The starting design was a 68-residue minibinder that lay with its first and third helices against the target, an HTH arsR-type domain-containing protein from the FCB group.

Target sequence: MRSVEEQCRILKAIGHPYRMEIILGLKKDGCSVTAIQKKLGIPQPTISHHLMVLKNLGILRNRRVGKKICYCVEMEEIKEILKLLAGD

Starting binder sequence: MKYKKFFEFAMKLLSRIAKEVLGDPELAAKIDSAKAKAREEKPSDEEYFKILSDFIDKVEEADKEKKS

All structures and outcomes here are computed predictions, untested by experiment.

On binder helix 1, Phe6 nestled among target Leu11, Ile14, Gly15, Met20 and Leu85, a largely nonpolar patch. On helix 3, Phe49 covered target Gly15, His16 and Pro17, while Asp57 and Glu60 formed salt bridges with target Lys12.

## Round 1: K2L/E60M

What K2L/E60M produced was tighter predicted binding. Binder Lys2 had paired with target Glu21 and touched Leu24; leucine gave up the charge pair and reached both Leu24 and Leu85. Binder Met60 likewise surrendered a salt bridge, to target Lys12, but stayed against Cys8. Nonpolar packing may have been worth more than these ion pairs, which compete with water. This variant became the current lead.

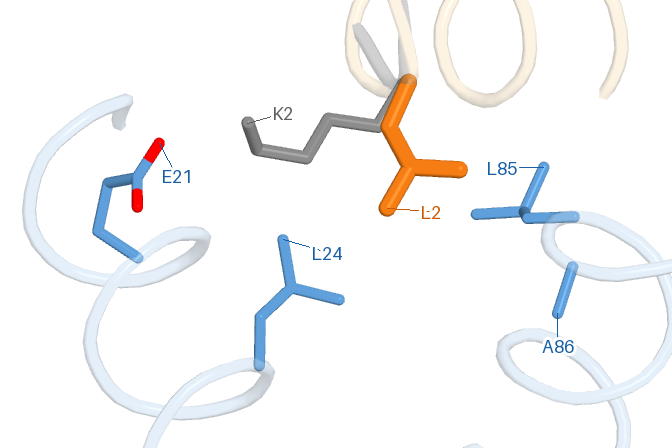
K2L beside target Glu21, Leu24 and Leu85, with the old side chain gray, the new one orange and target residues blue. In every panel, a dashed line is a polar contact in that particular model; a bond that most other predictions lack is treated as absent in the text.

## Round 2: I56R/V59Y/D63M

With I56R/V59Y/D63M, the binder's modelled hold loosened greatly, and the lead was kept. These helix 3 positions had together covered target Val4, Cys8, Leu11 and Lys12. The variant could not be placed reliably, so crowding, or repulsion between the new arginine and target Lys12, remained conjecture.

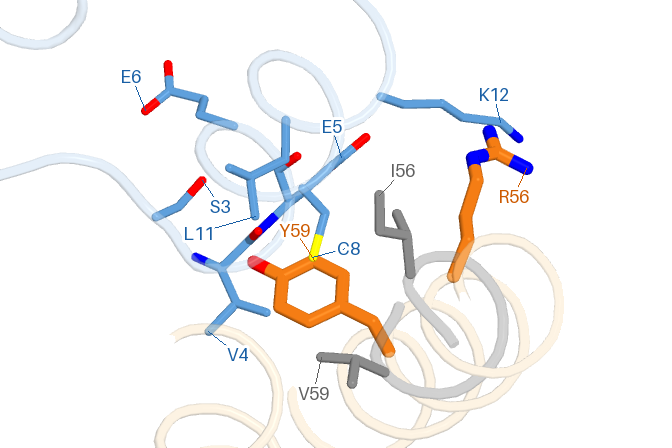
I56R and V59Y, laid onto the earlier pose, near target Val4, Cys8, Leu11 and Lys12.

## Round 3: F6I/I56Q/D57H

After F6I/I56Q/D57H, the binder showed a large loss in predicted affinity, and the substitutions were dropped. They removed the ring in the target's nonpolar patch, a hydrophobic partner for target Cys8 and Leu11, and the remaining salt bridge to target Lys12. No dependable pose emerged to suggest which mattered most.

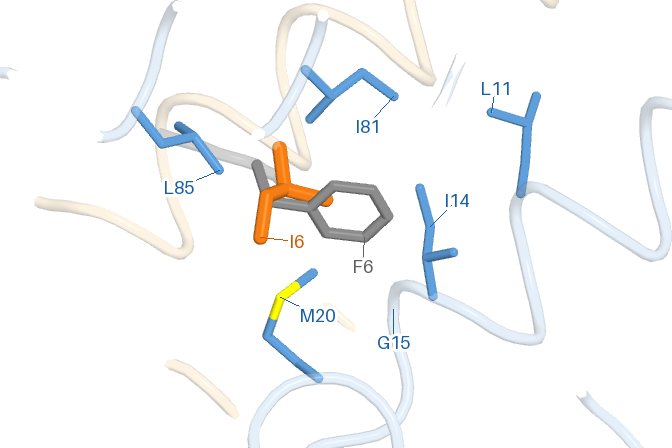
F6I among target Leu11, Ile14, Met20 and Leu85.

## Round 4: K5N/F6P/L14K

The computed outcome of K5N/F6P/L14K was a heavy loss of engagement, so the lead stood. Binder Lys5 had hydrogen-bonded to the backbone of target Leu85, and binder Leu14 had touched target Leu11. The new arrangement was uncertain, but proline both removed the Phe6 ring and, lacking a backbone NH, may have disrupted helix 1.

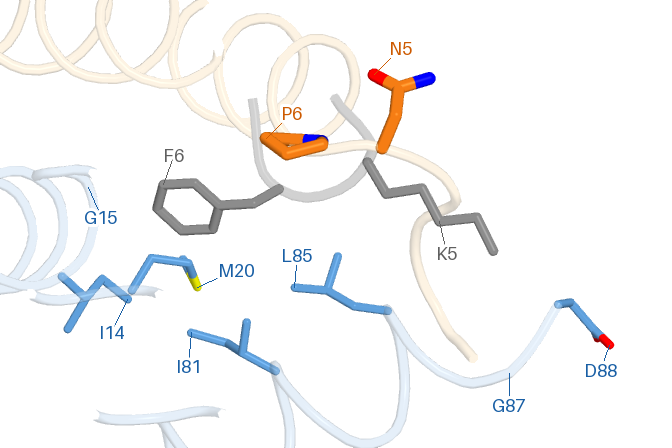
F6P and K5N, laid onto the earlier pose, near target Ile14, Met20 and Leu85.

## Round 5: A10G/E46Y/I56T

The A10G/E46Y/I56T variant's affinity was estimated to be lower than the current lead's, and it was set aside. Binder Tyr46 gained packing against target Pro17, but Gly10, Thr56 and the unchanged Leu13 of the binder all drew away from target Leu11. Binder Leu52 moved in, perhaps too little to compensate.

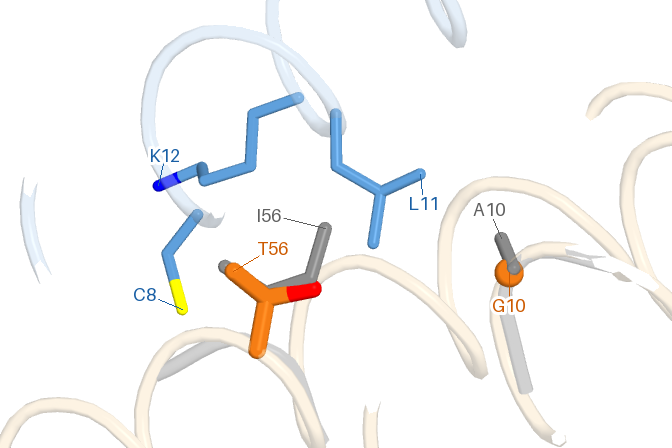
I56T and A10G beside target Cys8, Leu11 and Lys12.

## Round 6: L13H/K64R/K66L

The binder next received L13H/K64R/K66L, and the predicted outcome was an improvement. Position 13 traded packing against target Leu11 for a hydrogen bond to Gln7, plausibly a good match for this polar spot. Binder Arg64 came near the like-charged target Arg9, and binder Leu66 made no lasting contact. All three were carried forward, their separate contributions unknown.

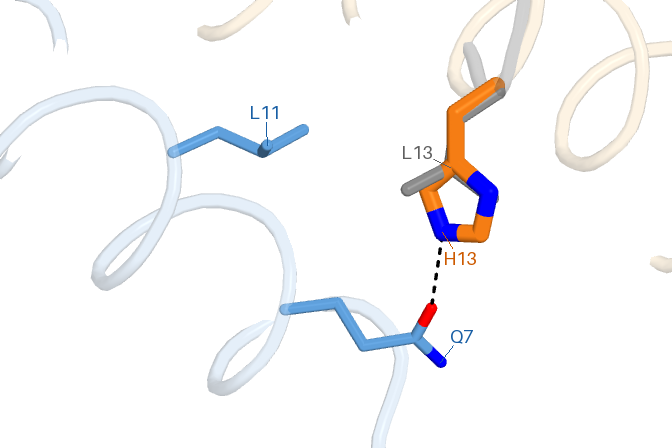
L13H beside target Gln7 and Leu11.

## Round 7: Y3W/L14M/D45L

What Y3W/L14M/D45L produced was weaker modelled binding, leaving the lead in place. Binder Tyr3 had hydrogen-bonded to the backbone of target Gly15 and rested on Pro17; tryptophan did neither. Binder Met14 and Leu45 only grazed target Leu11 and Pro17, respectively, where their predecessors had packed.

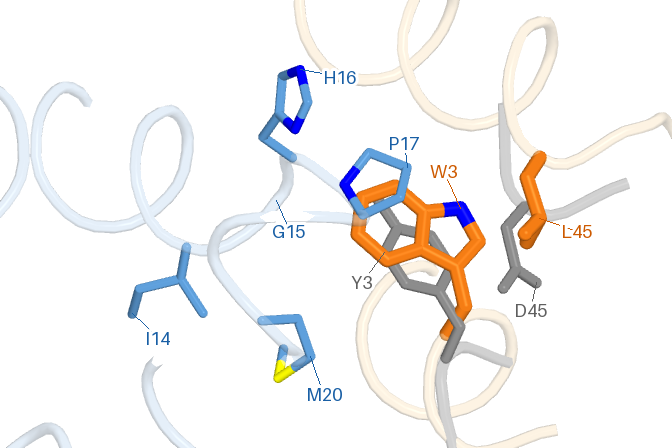
Y3W and D45L near target Gly15, Pro17 and Met20.

## Round 8: L22K/E46I/S53M

With L22K/E46I/S53M, the predicted hold on the target loosened, and the variant was discarded. Binder Lys22 and Met53 turned glancing contacts with target Val4 and Lys12 into packing, while binder Phe49 lost that lysine and Ile46 had no steady partner. These mixed changes did not clearly explain the decline.

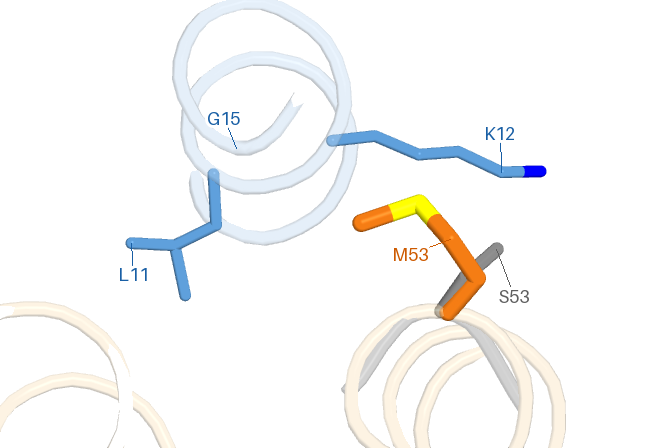
S53M beside target Leu11, Lys12 and Gly15.

## Round 9: F6Q/H13Y

After F6Q/H13Y, computed affinity fell far below that of the current lead, which was retained. Binder Tyr13 preserved the hydrogen bond to target Gln7 and added contact with Leu11. Binder Gln6, however, kept only target Met20 and Leu85, suggesting that a polar amide was a poor replacement for the broad nonpolar ring.

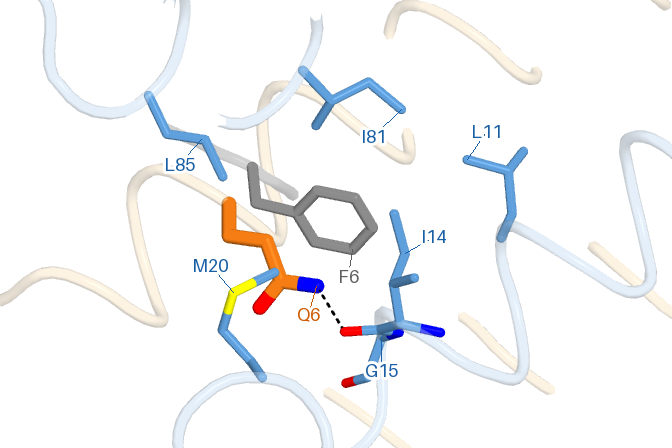
F6Q among target Leu11, Ile14, Met20 and Leu85.

## Round 10: Y3F/D63T

The outcome of Y3F/D63T for predicted engagement was a large loss, and neither was kept. Without the hydroxyl, binder Phe3 could not bond to the backbone of target Gly15, and it also left Pro17. Binder Thr63 touched target Val4 as aspartate had. Such modest changes did not account for the size of the drop.

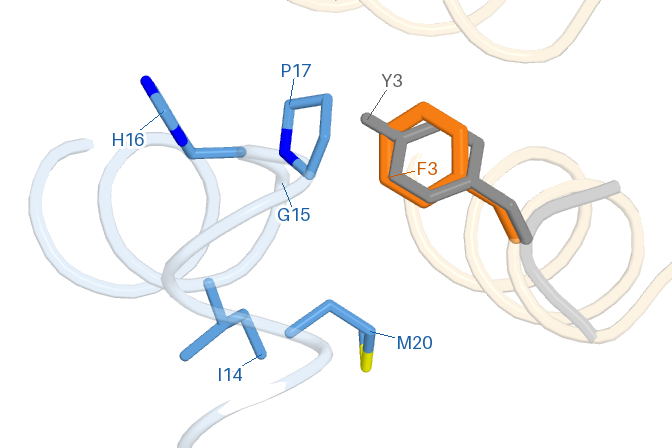
Y3F near target Gly15, Pro17 and Met20.

## Round 11: F9L/I56P

The F9L/I56P variant's affinity was estimated to be lower, so the lead was unchanged. Binder position 9 shifted from target Ile81 to Leu85, and binder Pro56 kept target Cys8 and Lys12 but lost Leu11. Binder Phe49 also slipped off target Lys12 and Gly15, possibly because proline distorted helix 3.

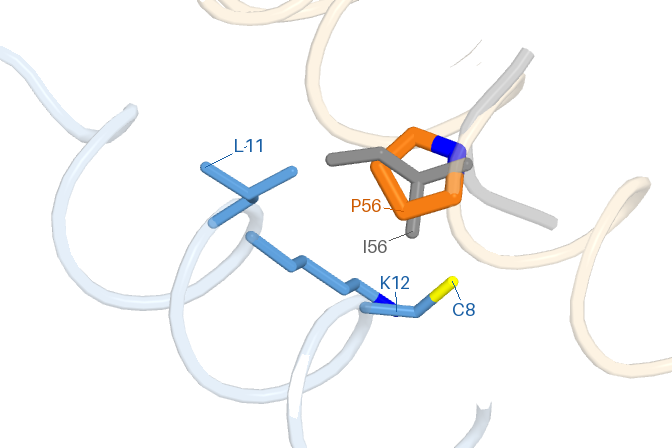
I56P beside target Cys8, Leu11 and Lys12.

## Round 12: Y3L/D45P

The next change was Y3L/D45P, and modelled binding improved. Binder Leu3 lay against target Pro17 and Met20 without tyrosine's hydrogen bond to Gly15, so that bond appeared dispensable. Binder Pro45 maintained contact with target Pro17, and binder Ala10 and Met60 picked up target Leu11 and Glu5. Proline is often tolerated near the start of a helix, which may have applied here. The pair entered the lead.

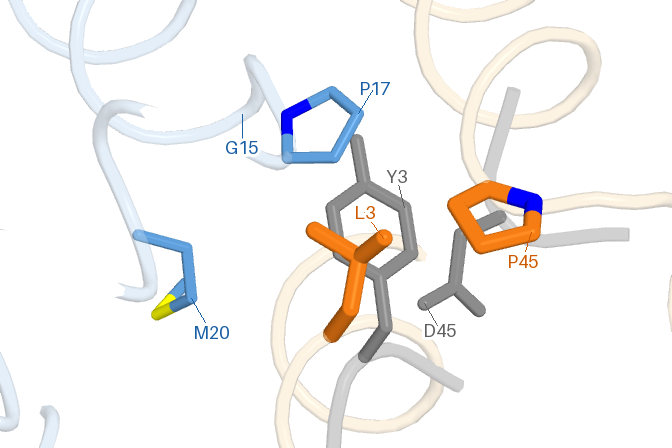
Y3L and D45P near target Gly15, Pro17 and Met20.

## Round 13: M1Q/K4A/I56A

What M1Q/K4A/I56A yielded was tighter predicted binding, and it became the current lead. Binder positions 1 and 4 had no steady target contact before or after, and Ala56 merely brushed target Cys8 and Lys12, where isoleucine had packed. Elsewhere, binder Leu2, His13 and Ile17 gained target Ala86, Leu11 and Gln7, respectively. Alanine, small and helix-favoring, may have let the binder settle differently, though no substitution was tested alone.

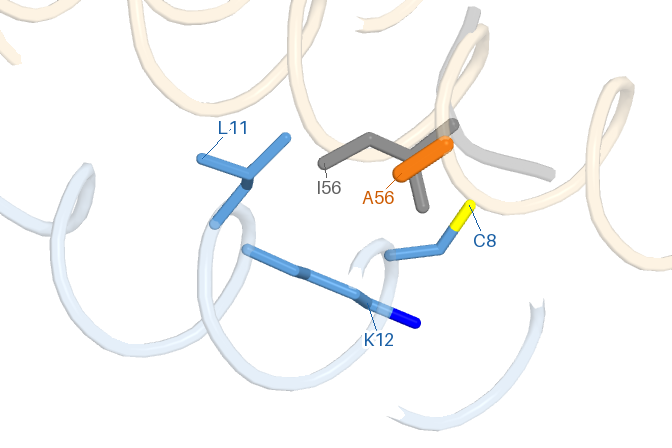
I56A beside target Cys8, Leu11 and Lys12.

## Round 14: F6M/M60H

With F6M/M60H, the computed hold loosened, and the lead stayed. Binder Met6 reached target Ile81 but lost Leu11 and Gly15, while binder His60 kept target Glu5 and Cys8 but lost Arg9. Methionine, nonpolar but flexible, probably stood in only partly for the flat ring.

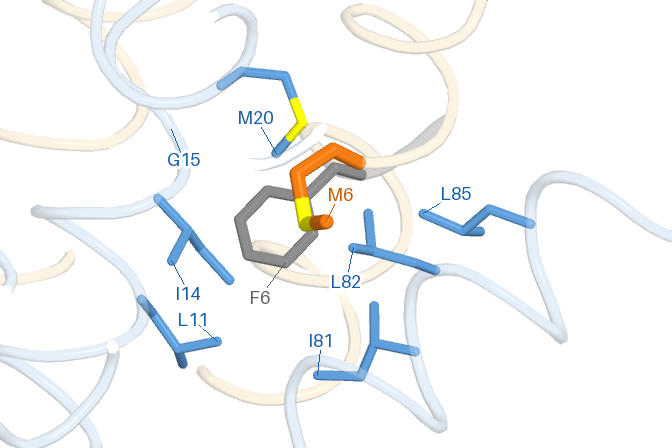
F6M among target Leu11, Ile14, Met20, Ile81 and Leu85.

## Round 15: F6K/L14F/R64K

After F6K/L14F/R64K, the binder showed a steep loss in expected affinity, and none was adopted. The pose shifted and binder Lys6 had no stable partner, consistent with the cost of burying a charge in a nonpolar patch. Binder Phe14 still met target Leu11, but binder Lys64 lacked the salt bridge that arginine had by then formed with target Glu5.

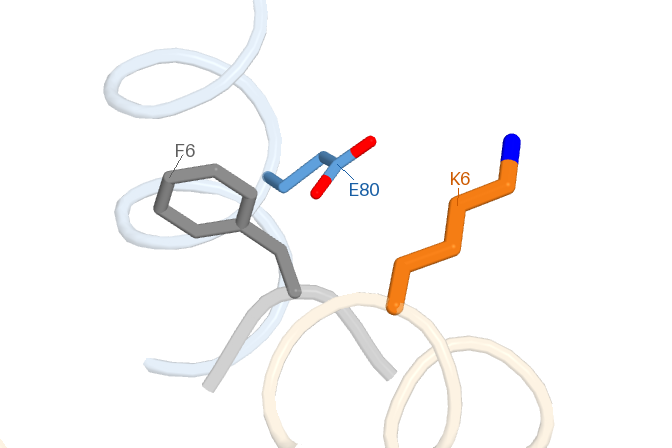
F6K, with the old binder laid onto the new pose, shown with target Glu80.

## Round 16: L3R/F9L/L22M

The predicted outcome of L3R/F9L/L22M was a major loss of engagement, and the lead was retained. Binder Arg3 left target Gly15 but added a salt bridge to Glu21 and a hydrogen bond to the Pro17 backbone. Binder Leu9 only skimmed target Leu84, where phenylalanine had covered Ile81 and Leu85, and binder position 22 stayed off the interface. The polar gains apparently could not repay the lost packing.

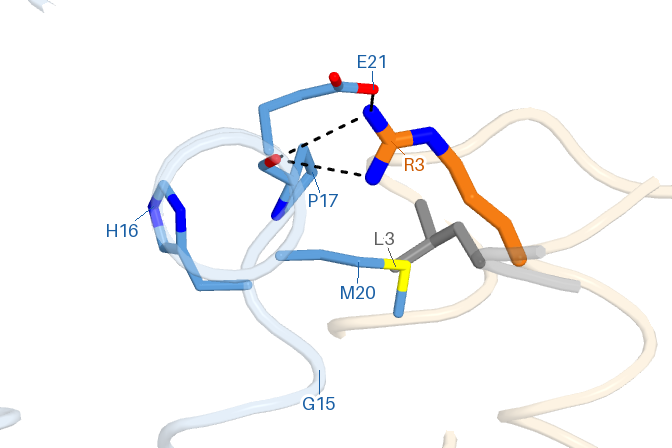
L3R near target Gly15, Pro17, Met20 and Glu21.

## Round 17: L2K/F9Y/A10F

The L2K/F9Y/A10F variant's affinity was estimated to be lower than the current lead's, and it was not kept. Binder Tyr9 added target Leu84, and binder Phe10 extended from target Leu11 to Ile14, Met20 and Ile81. Yet binder Lys2 scarcely reached target Ala86, where leucine had also covered Met20, Leu24 and Leu85. Looser packing at the start of helix 1 may have outweighed the gains.

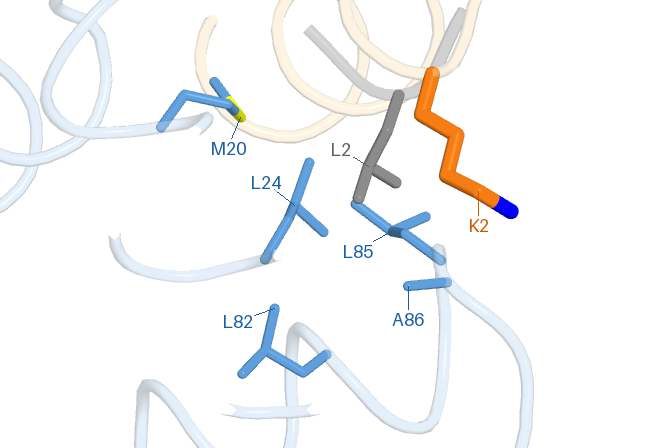
L2K near target Met20, Leu24, Leu85 and Ala86.

## The resulting design

The best design came from round 13 and was predicted to bind far better than the start. It combined K2L/E60M, L13H/K64R/K66L, Y3L/D45P and M1Q/K4A/I56A.

Final binder sequence: QLLAKFFEFAMKHLSRIAKEVLGDPELAAKIDSAKAKAREEKPSPEEYFKILSDFADKVMEADRELKS

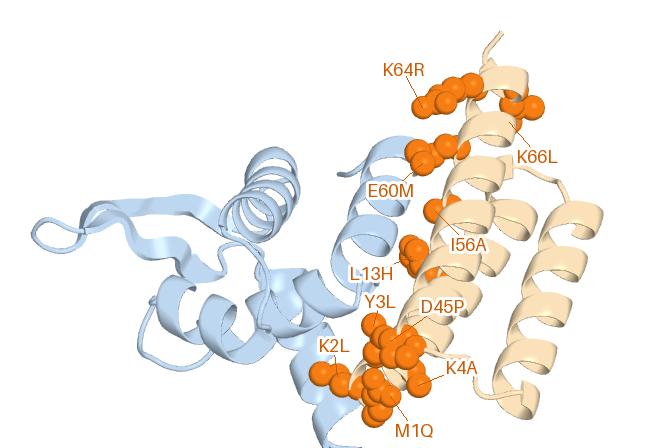
The final complex, with the target pale blue, the binder pale orange and side chains that differ from the start as orange spheres.

The predictions favored a nonpolar face on binder helix 1, centered on Phe6 against target Leu11, Ile14, Gly15, Met20 and Leu85. Leucines at binder positions 2 and 3 and phenylalanine at 9 extended that face, while His13 offered a hydrogen bond to target Gln7. On helix 3, they favored Pro45 and Phe49 against target Pro17, a small alanine at 56, and Val59 and Met60 against target Cys8, with binder Asp57 and Arg64 pairing with target Lys12 and Glu5.

Because substitutions came in groups, each preference remained an inference. Every variant that replaced binder Phe6 or Phe9 fared worse, as did those with proline at 6 or 56. Above all, the predictions argued against trading the nonpolar packing of helix 1 for charged side chains, even where a salt bridge was on offer.